# Nanobody mutations against a Paenibacillus LytTR-type domain protein

The target was an HTH LytTR-type domain-containing protein from Paenibacillus.

Target sequence: MNYLTVTENENGAGLQQLLIDEILYMQFDNGVLISIYTDRGHYYTVGPLRFWESAFGKVGLNFIRLDRGVLANLNKIKAVDSEYKIAYFDTSITRDTKRCTMSTGGYKALHDAFGISQKSSITGIKMLKGLSWQTSP

Starting nanobody, numbered sequentially along the chain: ELQLVESGGGLVQAGGSLTVSCAASGDTSRIFIMGWSRQAPGKERELVAEINRYGDTKYADTVKGRFTISRDNAKNTLYLQMNSLKPEDTAMYYCAADLMLGDRFLSHWGQGTQVTVSG

Predicted structure:
Amino acid sequence: MNYLTVTENENGAGLQQLLIDEILYMQFDNGVLISIYTDRGHYYTVGPLRFWESAFGKVGLNFIRLDRGVLANLNKIKAVDSEYKIAYFDTSITRDTKRCTMSTGGYKALHDAFGISQKSSITGIKMLKGLSWQTSP
Amino acid sequence: ELQLVESGGGLVQAGGSLTVSCAASGDTSRIFIMGWSRQAPGKERELVAEINRYGDTKYADTVKGRFTISRDNAKNTLYLQMNSLKPEDTAMYYCAADLMLGDRFLSHWGQGTQVTVSG
Repeated sequence: MNYLTVTENENGAGLQQLLIDEILYMQFDNGVLISIYTDRGHYYTVGPLRFWESAFGKVGLNFIRLDRGVLANLNKIKAVDSEYKIAYFDTSITRDTKRCTMSTGGYKALHDAFGISQKSSITGIKMLKGLSWQTSP
Repeated sequence: ELQLVESGGGLVQAGGSLTVSCAASGDTSRIFIMGWSRQAPGKERELVAEINRYGDTKYADTVKGRFTISRDNAKNTLYLQMNSLKPEDTAMYYCAADLMLGDRFLSHWGQGTQVTVSG
């Protein structure tokens, strides 16, 4: 069992250990902390993301860098939109469905890992196709 | 900028049917989710139905089986078919569009169309 020390808000409340396997993705955004998204809630830890990427890799955790600011749990990705370069953590897509963006390089890395993972435990990732809304003249 | 214009509201007898429409114009290329919310006098606005770019739909429990959301992407028009209408369905019906900006949605709202179900 691997744990990460987190808080429940940016001000340090709710200091606790979070099971790393529950993490969907980690994101550095406009704040000074790293946001950690799970099905149960939104938590915070300190960066940088490259530290966590390396640490997770050293213990064999299946996390992938999808963007400069996004480190995602590959085992939790359920669907991908190649047009918008979005990774979803559920196949039922609503406004509230957890998701993260990918750079072009991140999408390529996911695609390469996806091919390897078809020989492993992440088979069944849904590739989403949608109709673009028509631009009005 | 994105504009949403609802139409098709009106007065209808209980048990009847009505279709409301929402025409989207302007910068529609980033629309990811469209949907309907409603607000009755003195009540909070509530989600009625939504449909995303992939065709997935979601309905409030109070309208499941009676209401159907659909879209015509060529016309940038969203529809809500309302059947077996009840007086409690009386509300202002608002069209909403969520635009994808990065990993976040930005909501845009229409002015609403009134649906009144009489007894």

All structures and binding outcomes described here were predicted by computation rather than measured.

## Thr28Tyr/Tyr54Arg

In the starting nanobody, CDR1 Thr28 hydrogen-bonded to the backbone of target Gln134. CDR2 Tyr54 hydrogen-bonded to target Asp81 and Tyr88 and lay against Ile93 and Leu128–Gly130. The sequence containing Thr28Tyr/Tyr54Arg was predicted to bind far more loosely than the start, which remained the current lead. No reliable pose emerged. Arginine might complement target Asp81 in charge, but it lacks the ring that filled this site.

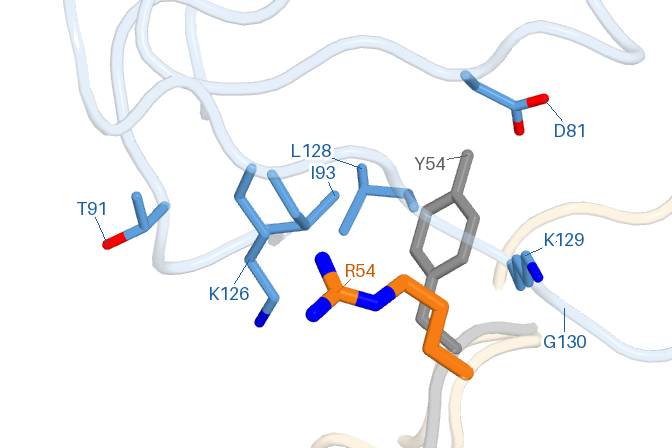
Tyr54Arg laid onto the starting pose, with the old side chain gray, the new one orange and target residues, including Asp81, Ile93 and Leu128, blue. Throughout, dashed lines are the polar contacts of just the one model drawn; only those that persist from model to model count as bonds in the text.

## Thr28Glu/Arg53Lys

This candidate changed Thr28 together with CDR2 Arg53, which formed salt bridges with target Asp81 and Glu83 and rested against Tyr84 and Gly130. The prediction marked it as probably a much worse binder, with no dependable placement. Lysine keeps the charge, but may span two carboxylates less well than arginine's broad guanidinium group.

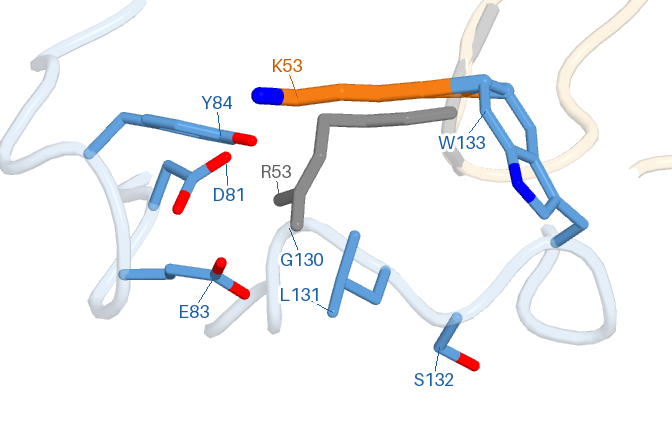
Arg53Lys beside target Asp81, Glu83, Tyr84 and Gly130.

## Gly26Ser/Asn52Arg

CDR1 Gly26 grazed target Ser136, while CDR2 Asn52 hydrogen-bonded to the backbone of target Ile93. On evaluation, the double mutant was expected to bind far more weakly than the current lead. Its pose was uncertain. A long arginine may not fit where a short amide reached the target backbone, although losing glycine could also have strained CDR1.

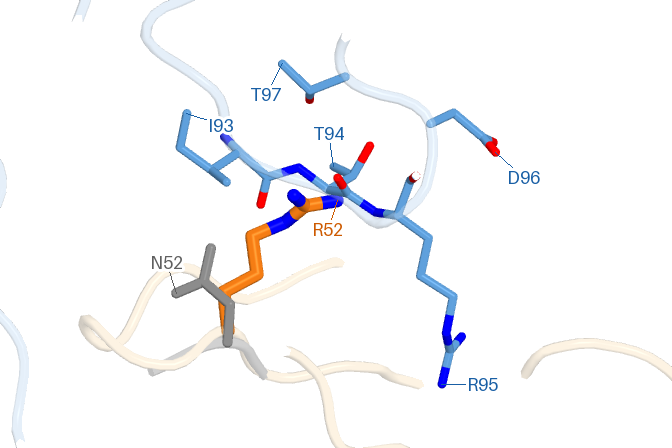
Asn52Arg laid onto the lead's pose, near target Ile93, Thr94 and Arg95.

## Phe32Tyr/Lys58Phe

CDR1 Phe32 sat against target Tyr84 and Tyr88, whereas CDR2 Lys58 had no lasting target contact. The sequence containing both mutations was predicted to bind more tightly and became the current lead.

Tyr32 kept the aromatic packing and added hydrogen bonds to target Asp81 and Tyr88, while Phe58 found no stable partner. Binder Asp103 gained contact with target Thr101, but binder Tyr54 lost its hydrogen bond and packing with target Tyr88. The added hydroxyl offered a plausible explanation, though neither mutation was tested alone.

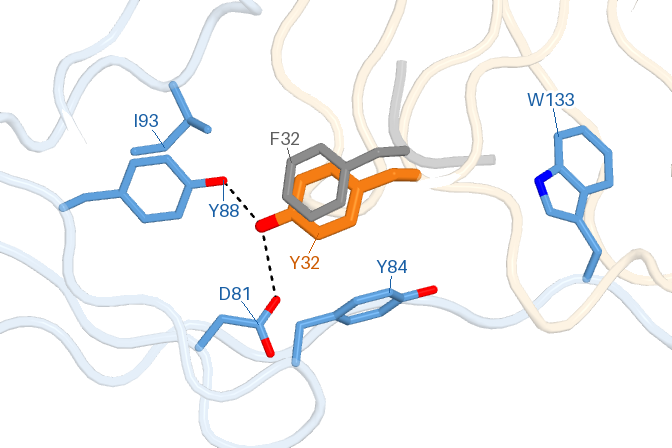
Phe32Tyr among target Asp81, Tyr84 and Tyr88.

## Gly26Gln/Met100Trp

The peripheral Gly26 was mutated along with CDR3 Met100, which nestled against target Tyr84 and Ile86. Modelling rated this candidate as probably a far worse binder and could not place it reliably. A rigid indole may have been too bulky for a surface that accommodated flexible methionine.

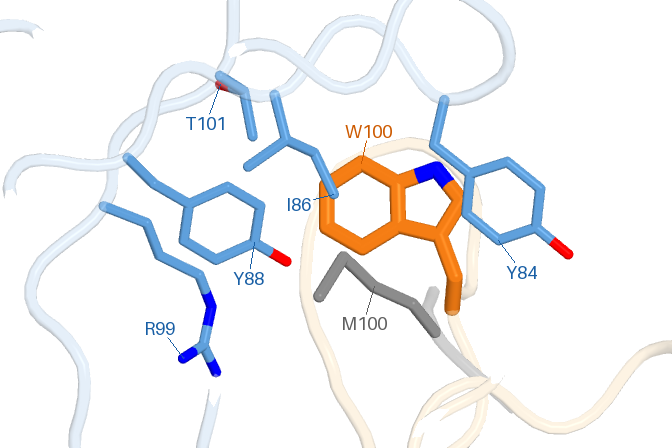
Met100Trp with target Tyr84, Ile86, Tyr88 and Arg99.

## Phe58Lys/Leu101Arg

Neither CDR2 Phe58 nor CDR3 Leu101 touched the target consistently. With lysine restored at 58 and arginine introduced at 101, the nanobody was computed to bind much more weakly than the current lead. It had no convincing pose, and the earlier contacts did not explain the loss. Added positive charge may be unwelcome near target Arg95 and Arg99.

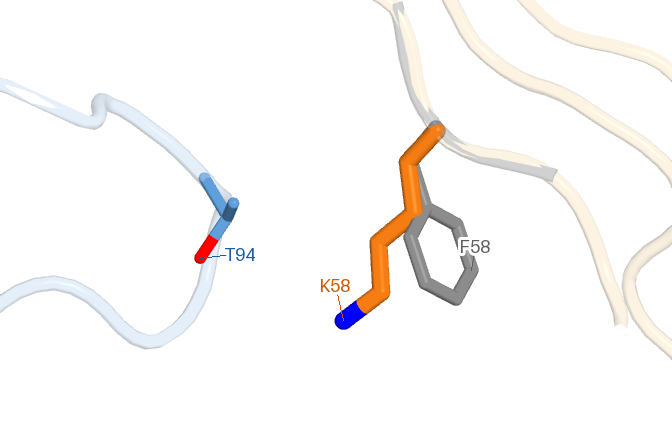
Phe58Lys laid onto the lead's pose, with target Thr94.

## Ser29Val/Met100Leu

CDR1 Ser29 lightly brushed target Tyr84, Trp133 and Thr135, and binder Met100 covered target Tyr84 and Ile86. The sequence containing Ser29Val/Met100Leu was predicted to bind far more loosely. Its bound geometry was unresolved. Both replacements are branched, and leucine, like tryptophan before it, may have followed the target surface less closely than methionine.

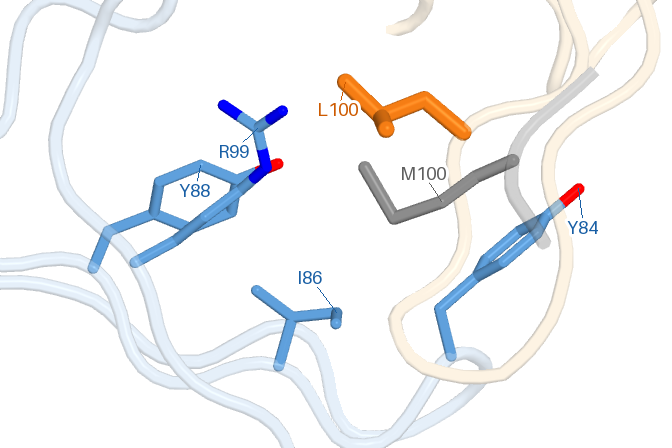
Met100Leu superposed on the lead's pose, near target Tyr84 and Ile86.

## Asn52Leu/Arg53Ser

In CDR2, Asn52 bonded to the backbone of target Ile93. Its neighbour Arg53 bridged target Asp81 and Glu83 and shared a main-chain hydrogen bond with Leu131. The computed verdict on Asn52Leu/Arg53Ser was a much worse binder, without a trustworthy pose. Leucine's side chain cannot hydrogen-bond and serine cannot form salt bridges, so adjacent polar anchors were probably lost together.

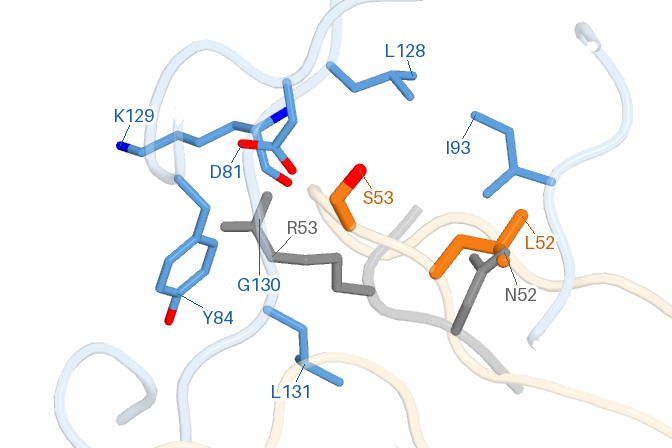
Asn52Leu and Arg53Ser with target Asp81, Tyr84, Ile93 and Leu131.

## Arg53Trp/Asp56Trp

Tryptophans replaced the salt-bridging Arg53 and CDR2 Asp56, which only skimmed target Ile93. This candidate was expected to bind far more weakly than the current lead. No clear binding mode appeared. The target's acidic pair would have lost its positive partner, and two large rings may have crowded the loop.

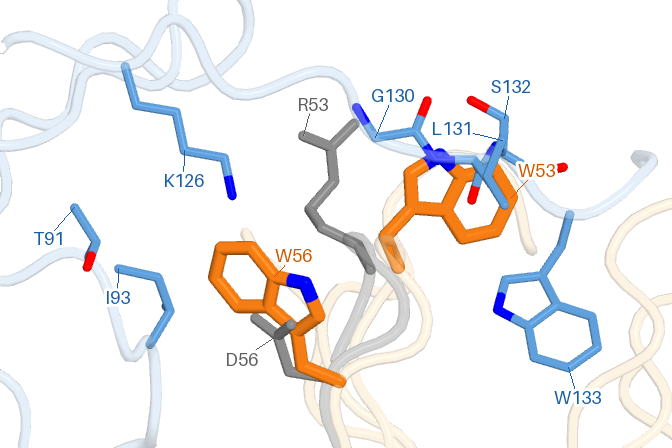
Arg53Trp and Asp56Trp laid onto the lead's pose, near target Ile93, Gly130 and Trp133.

## Glu50Arg/Tyr54Trp

CDR2 Glu50 formed a salt bridge with target Arg95, while binder Tyr54 bonded to target Asp81 and lay along Ile93 and Leu128–Gly130. The sequence containing Glu50Arg/Tyr54Trp bound much more loosely in the prediction, and its placement was doubtful. The charge reversal could have repelled target Arg95, while tryptophan offered a larger ring without tyrosine's hydroxyl.

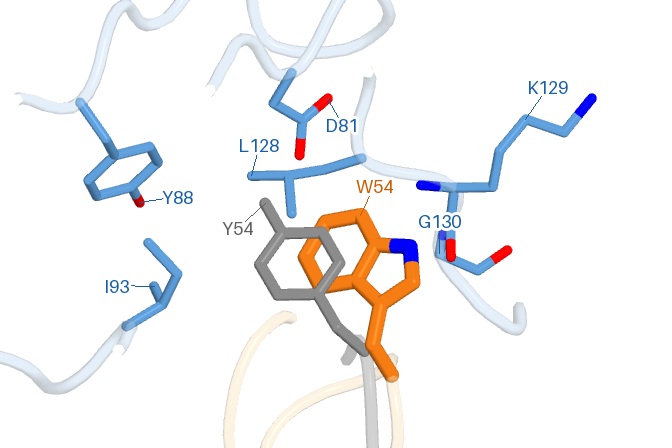
Tyr54Trp superposed on the lead's pose, among target Asp81, Tyr88, Ile93 and Leu128.

## Tyr54Arg/Asp56Ile

This CDR2 pair altered the closely packed Tyr54 and Asp56, a marginal neighbour of target Ile93. It was modelled as probably a far worse binder, with no settled pose. Tyr54Arg had now fared poorly alongside two different mutations, which suggested a need for tyrosine without proving it.

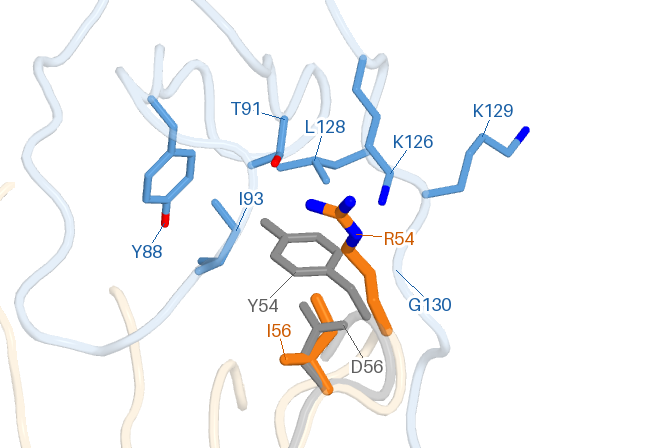
Tyr54Arg and Asp56Ile laid onto the lead's pose, near target Tyr88, Ile93 and Lys129.

## Gly26Tyr/Ser29Leu

Both small CDR1 residues made only glancing contacts, Gly26 with target Ser136 and Ser29 with target Tyr84, Trp133 and Thr135. Once they were enlarged, the nanobody was computed to bind far more weakly than the current lead. New contacts could not be assigned. The old ones seemed too slight to explain the drop, but the loop may need small residues to hold its shape.

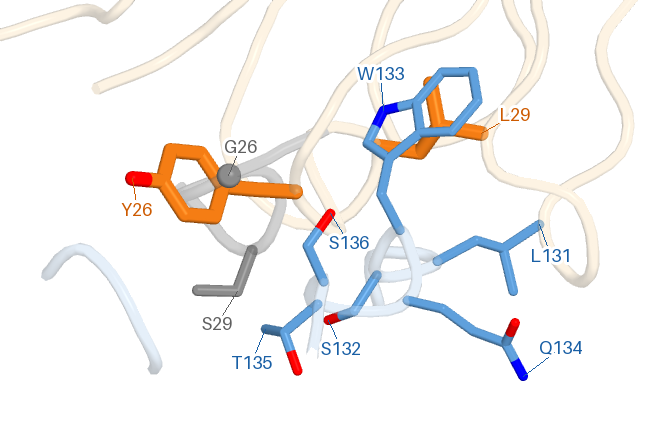
Gly26Tyr and Ser29Leu laid onto the lead's pose, alongside target Leu131 through Ser136.

## Ile31Val/Met34Phe

Ile31 and Met34 in CDR1 both pressed against target Trp133. The sequence containing Ile31Val/Met34Phe was predicted to bind much more loosely and lacked a credible pose. Both positions stayed hydrophobic, so shortening one side chain while enlarging the other probably disturbed the fit around the target's indole or within the nanobody itself.

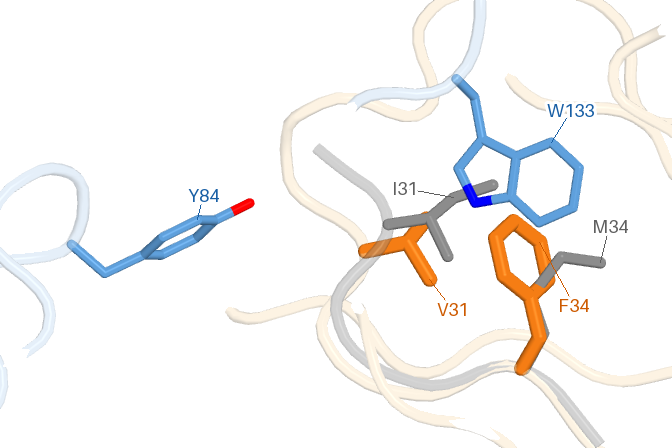
Ile31Val and Met34Phe superposed on the lead's pose, with target Tyr84 and Trp133.

## Arg53Thr/Asp103Ala

Binder Arg53 paired with target Asp81 and Glu83. CDR3 Asp103 touched target Thr101 and hydrogen-bonded through its own backbone to target Arg99. The prediction classed the double mutant as probably a far worse binder.

Thr53 hydrogen-bonded to the backbone of target Leu131, but the salt bridges and the packing against target Tyr84 and Gly130 were gone. Ala103 scarcely reached target Thr101. New packing between binder Glu50 and target Arg95 apparently could not offset these losses.

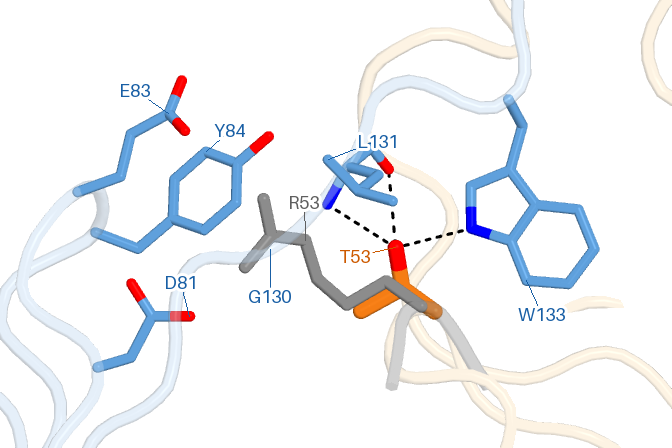
Arg53Thr with target Asp81, Glu83, Tyr84 and Leu131.

## Tyr32Leu/Asp103Glu

Binder Tyr32 hydrogen-bonded to target Asp81 and Tyr88 and leaned on Tyr84 and Tyr88, while binder Asp103 contacted target Arg99 and Thr101. On evaluation, Tyr32Leu/Asp103Glu was predicted to bind far more strongly than the current lead, and replaced it.

Leu32 packed against target Tyr84 and Ile86. Binder Tyr54 regained its hydrogen bond to target Tyr88, and binder Glu50 gained packing with target Arg95 and a hydrogen bond to its backbone. Binder Thr28 lost its bond to target Gln134, and binder Phe105 left target Arg95.

Leucine may have suited the hydrophobic patch while leaving the nearby polar groups to Tyr54. Glu103 lay near the like-charged target Asp67, which did not explain a gain, and the two mutations' contributions were not separated.

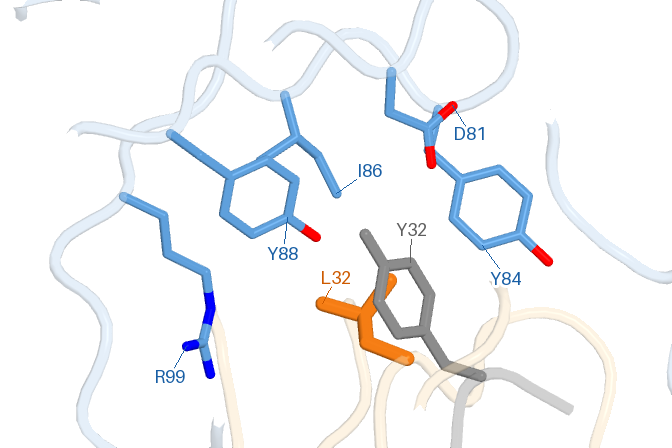
Tyr32Leu among target Asp81, Tyr84, Ile86 and Tyr88.

## Ser29Phe/Arg53Phe

In the new lead, the backbone of Ser29 hydrogen-bonded to target Tyr84, and Arg53 still engaged target Asp81 and Glu83. The sequence containing both phenylalanines was expected to bind far more loosely. It could not be positioned with confidence. As with every other replacement of Arg53, losing the guanidinium group was a plausible cost, perhaps compounded by bulk at 29.

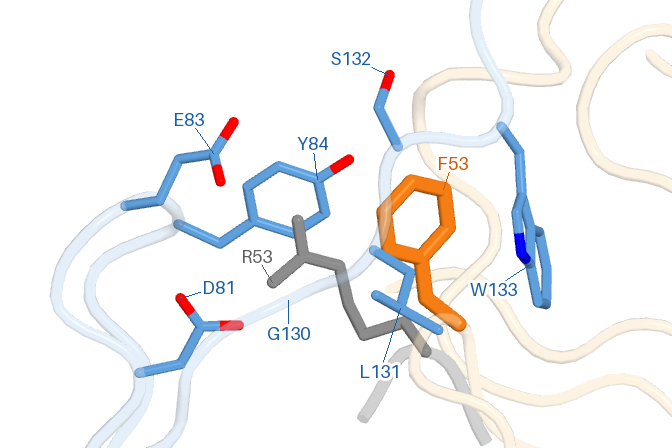
Arg53Phe laid onto the lead's pose, beside target Asp81, Glu83 and Tyr84.

## Phe58Lys/Phe105Val

Binder Phe58 now rested on the target loop Ser92–Thr94, and CDR3 Phe105 covered target strand residues Ile86, Arg99, Cys100 and Thr101. Modelling marked Phe58Lys/Phe105Val as probably a much worse binder.

The pose shifted, and neither new side chain held a target contact. Binder Glu50 lost its packing and backbone bond with target Arg95, and binder Asp98 lost its salt bridge to target Arg99, although binder Met100 gained contact there. The two rings may have braced the nanobody on separate patches.

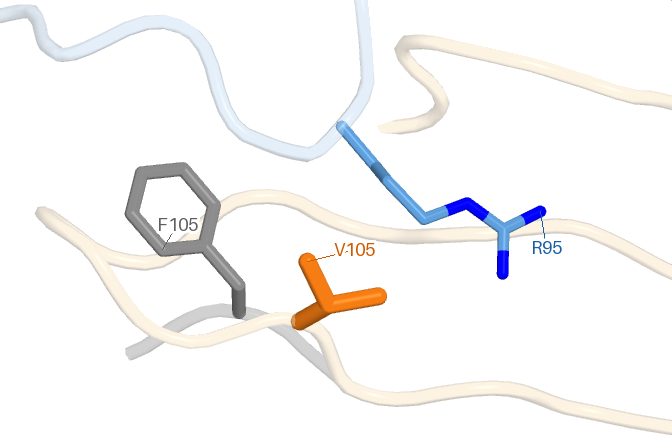
Phe105Val near target Arg95, with the earlier binder laid onto the new pose.

## Phe32Leu/Lys58Phe/Asp103Glu

The best design overall carried these three mutations relative to the start. It was predicted to bind far better than the starting nanobody, with a confidently modelled interface.

Final sequence: ELQLVESGGGLVQAGGSLTVSCAASGDTSRILIMGWSRQAPGKERELVAEINRYGDTFYADTVKGRFTISRDNAKNTLYLQMNSLKPEDTAMYYCAADLMLGERFLSHWGQGTQVTVSG

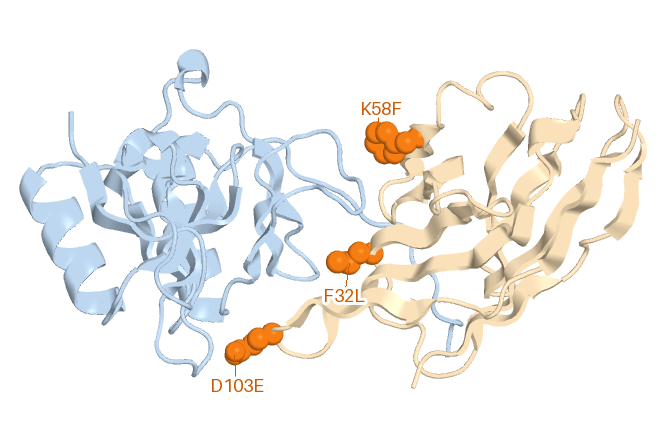
The whole final complex, with the target pale blue, the binder pale orange and the side chains of Leu32, Phe58 and Glu103 as orange spheres.

The predictions favored a polar CDR2 core: Arg53 against target Asp81 and Glu83, Tyr54 bonding to target Asp81 and Tyr88, and Asn52 reaching the backbone of target Ile93. Acidic binder residues met the target's arginines, with Glu50 at Arg95 and Asp98 at both Arg95 and Arg99.

Around this core, they favored closely fitting hydrophobic side chains. These were Ile31 and Met34 on target Trp133, Leu32 and Met100 on target Tyr84 and Ile86, and phenylalanines at binder positions 58 and 105. Glu103 belonged to the best design, but its own value remained unclear.

Because mutations came in pairs, the cautions for individual binder positions are inferences. The predictions argued against replacing Asn52, Arg53 or Tyr54, enlarging Gly26 or Ser29, reshaping residues 31, 34, 100 or 105, and placing positive charge at 50, 58 or 101.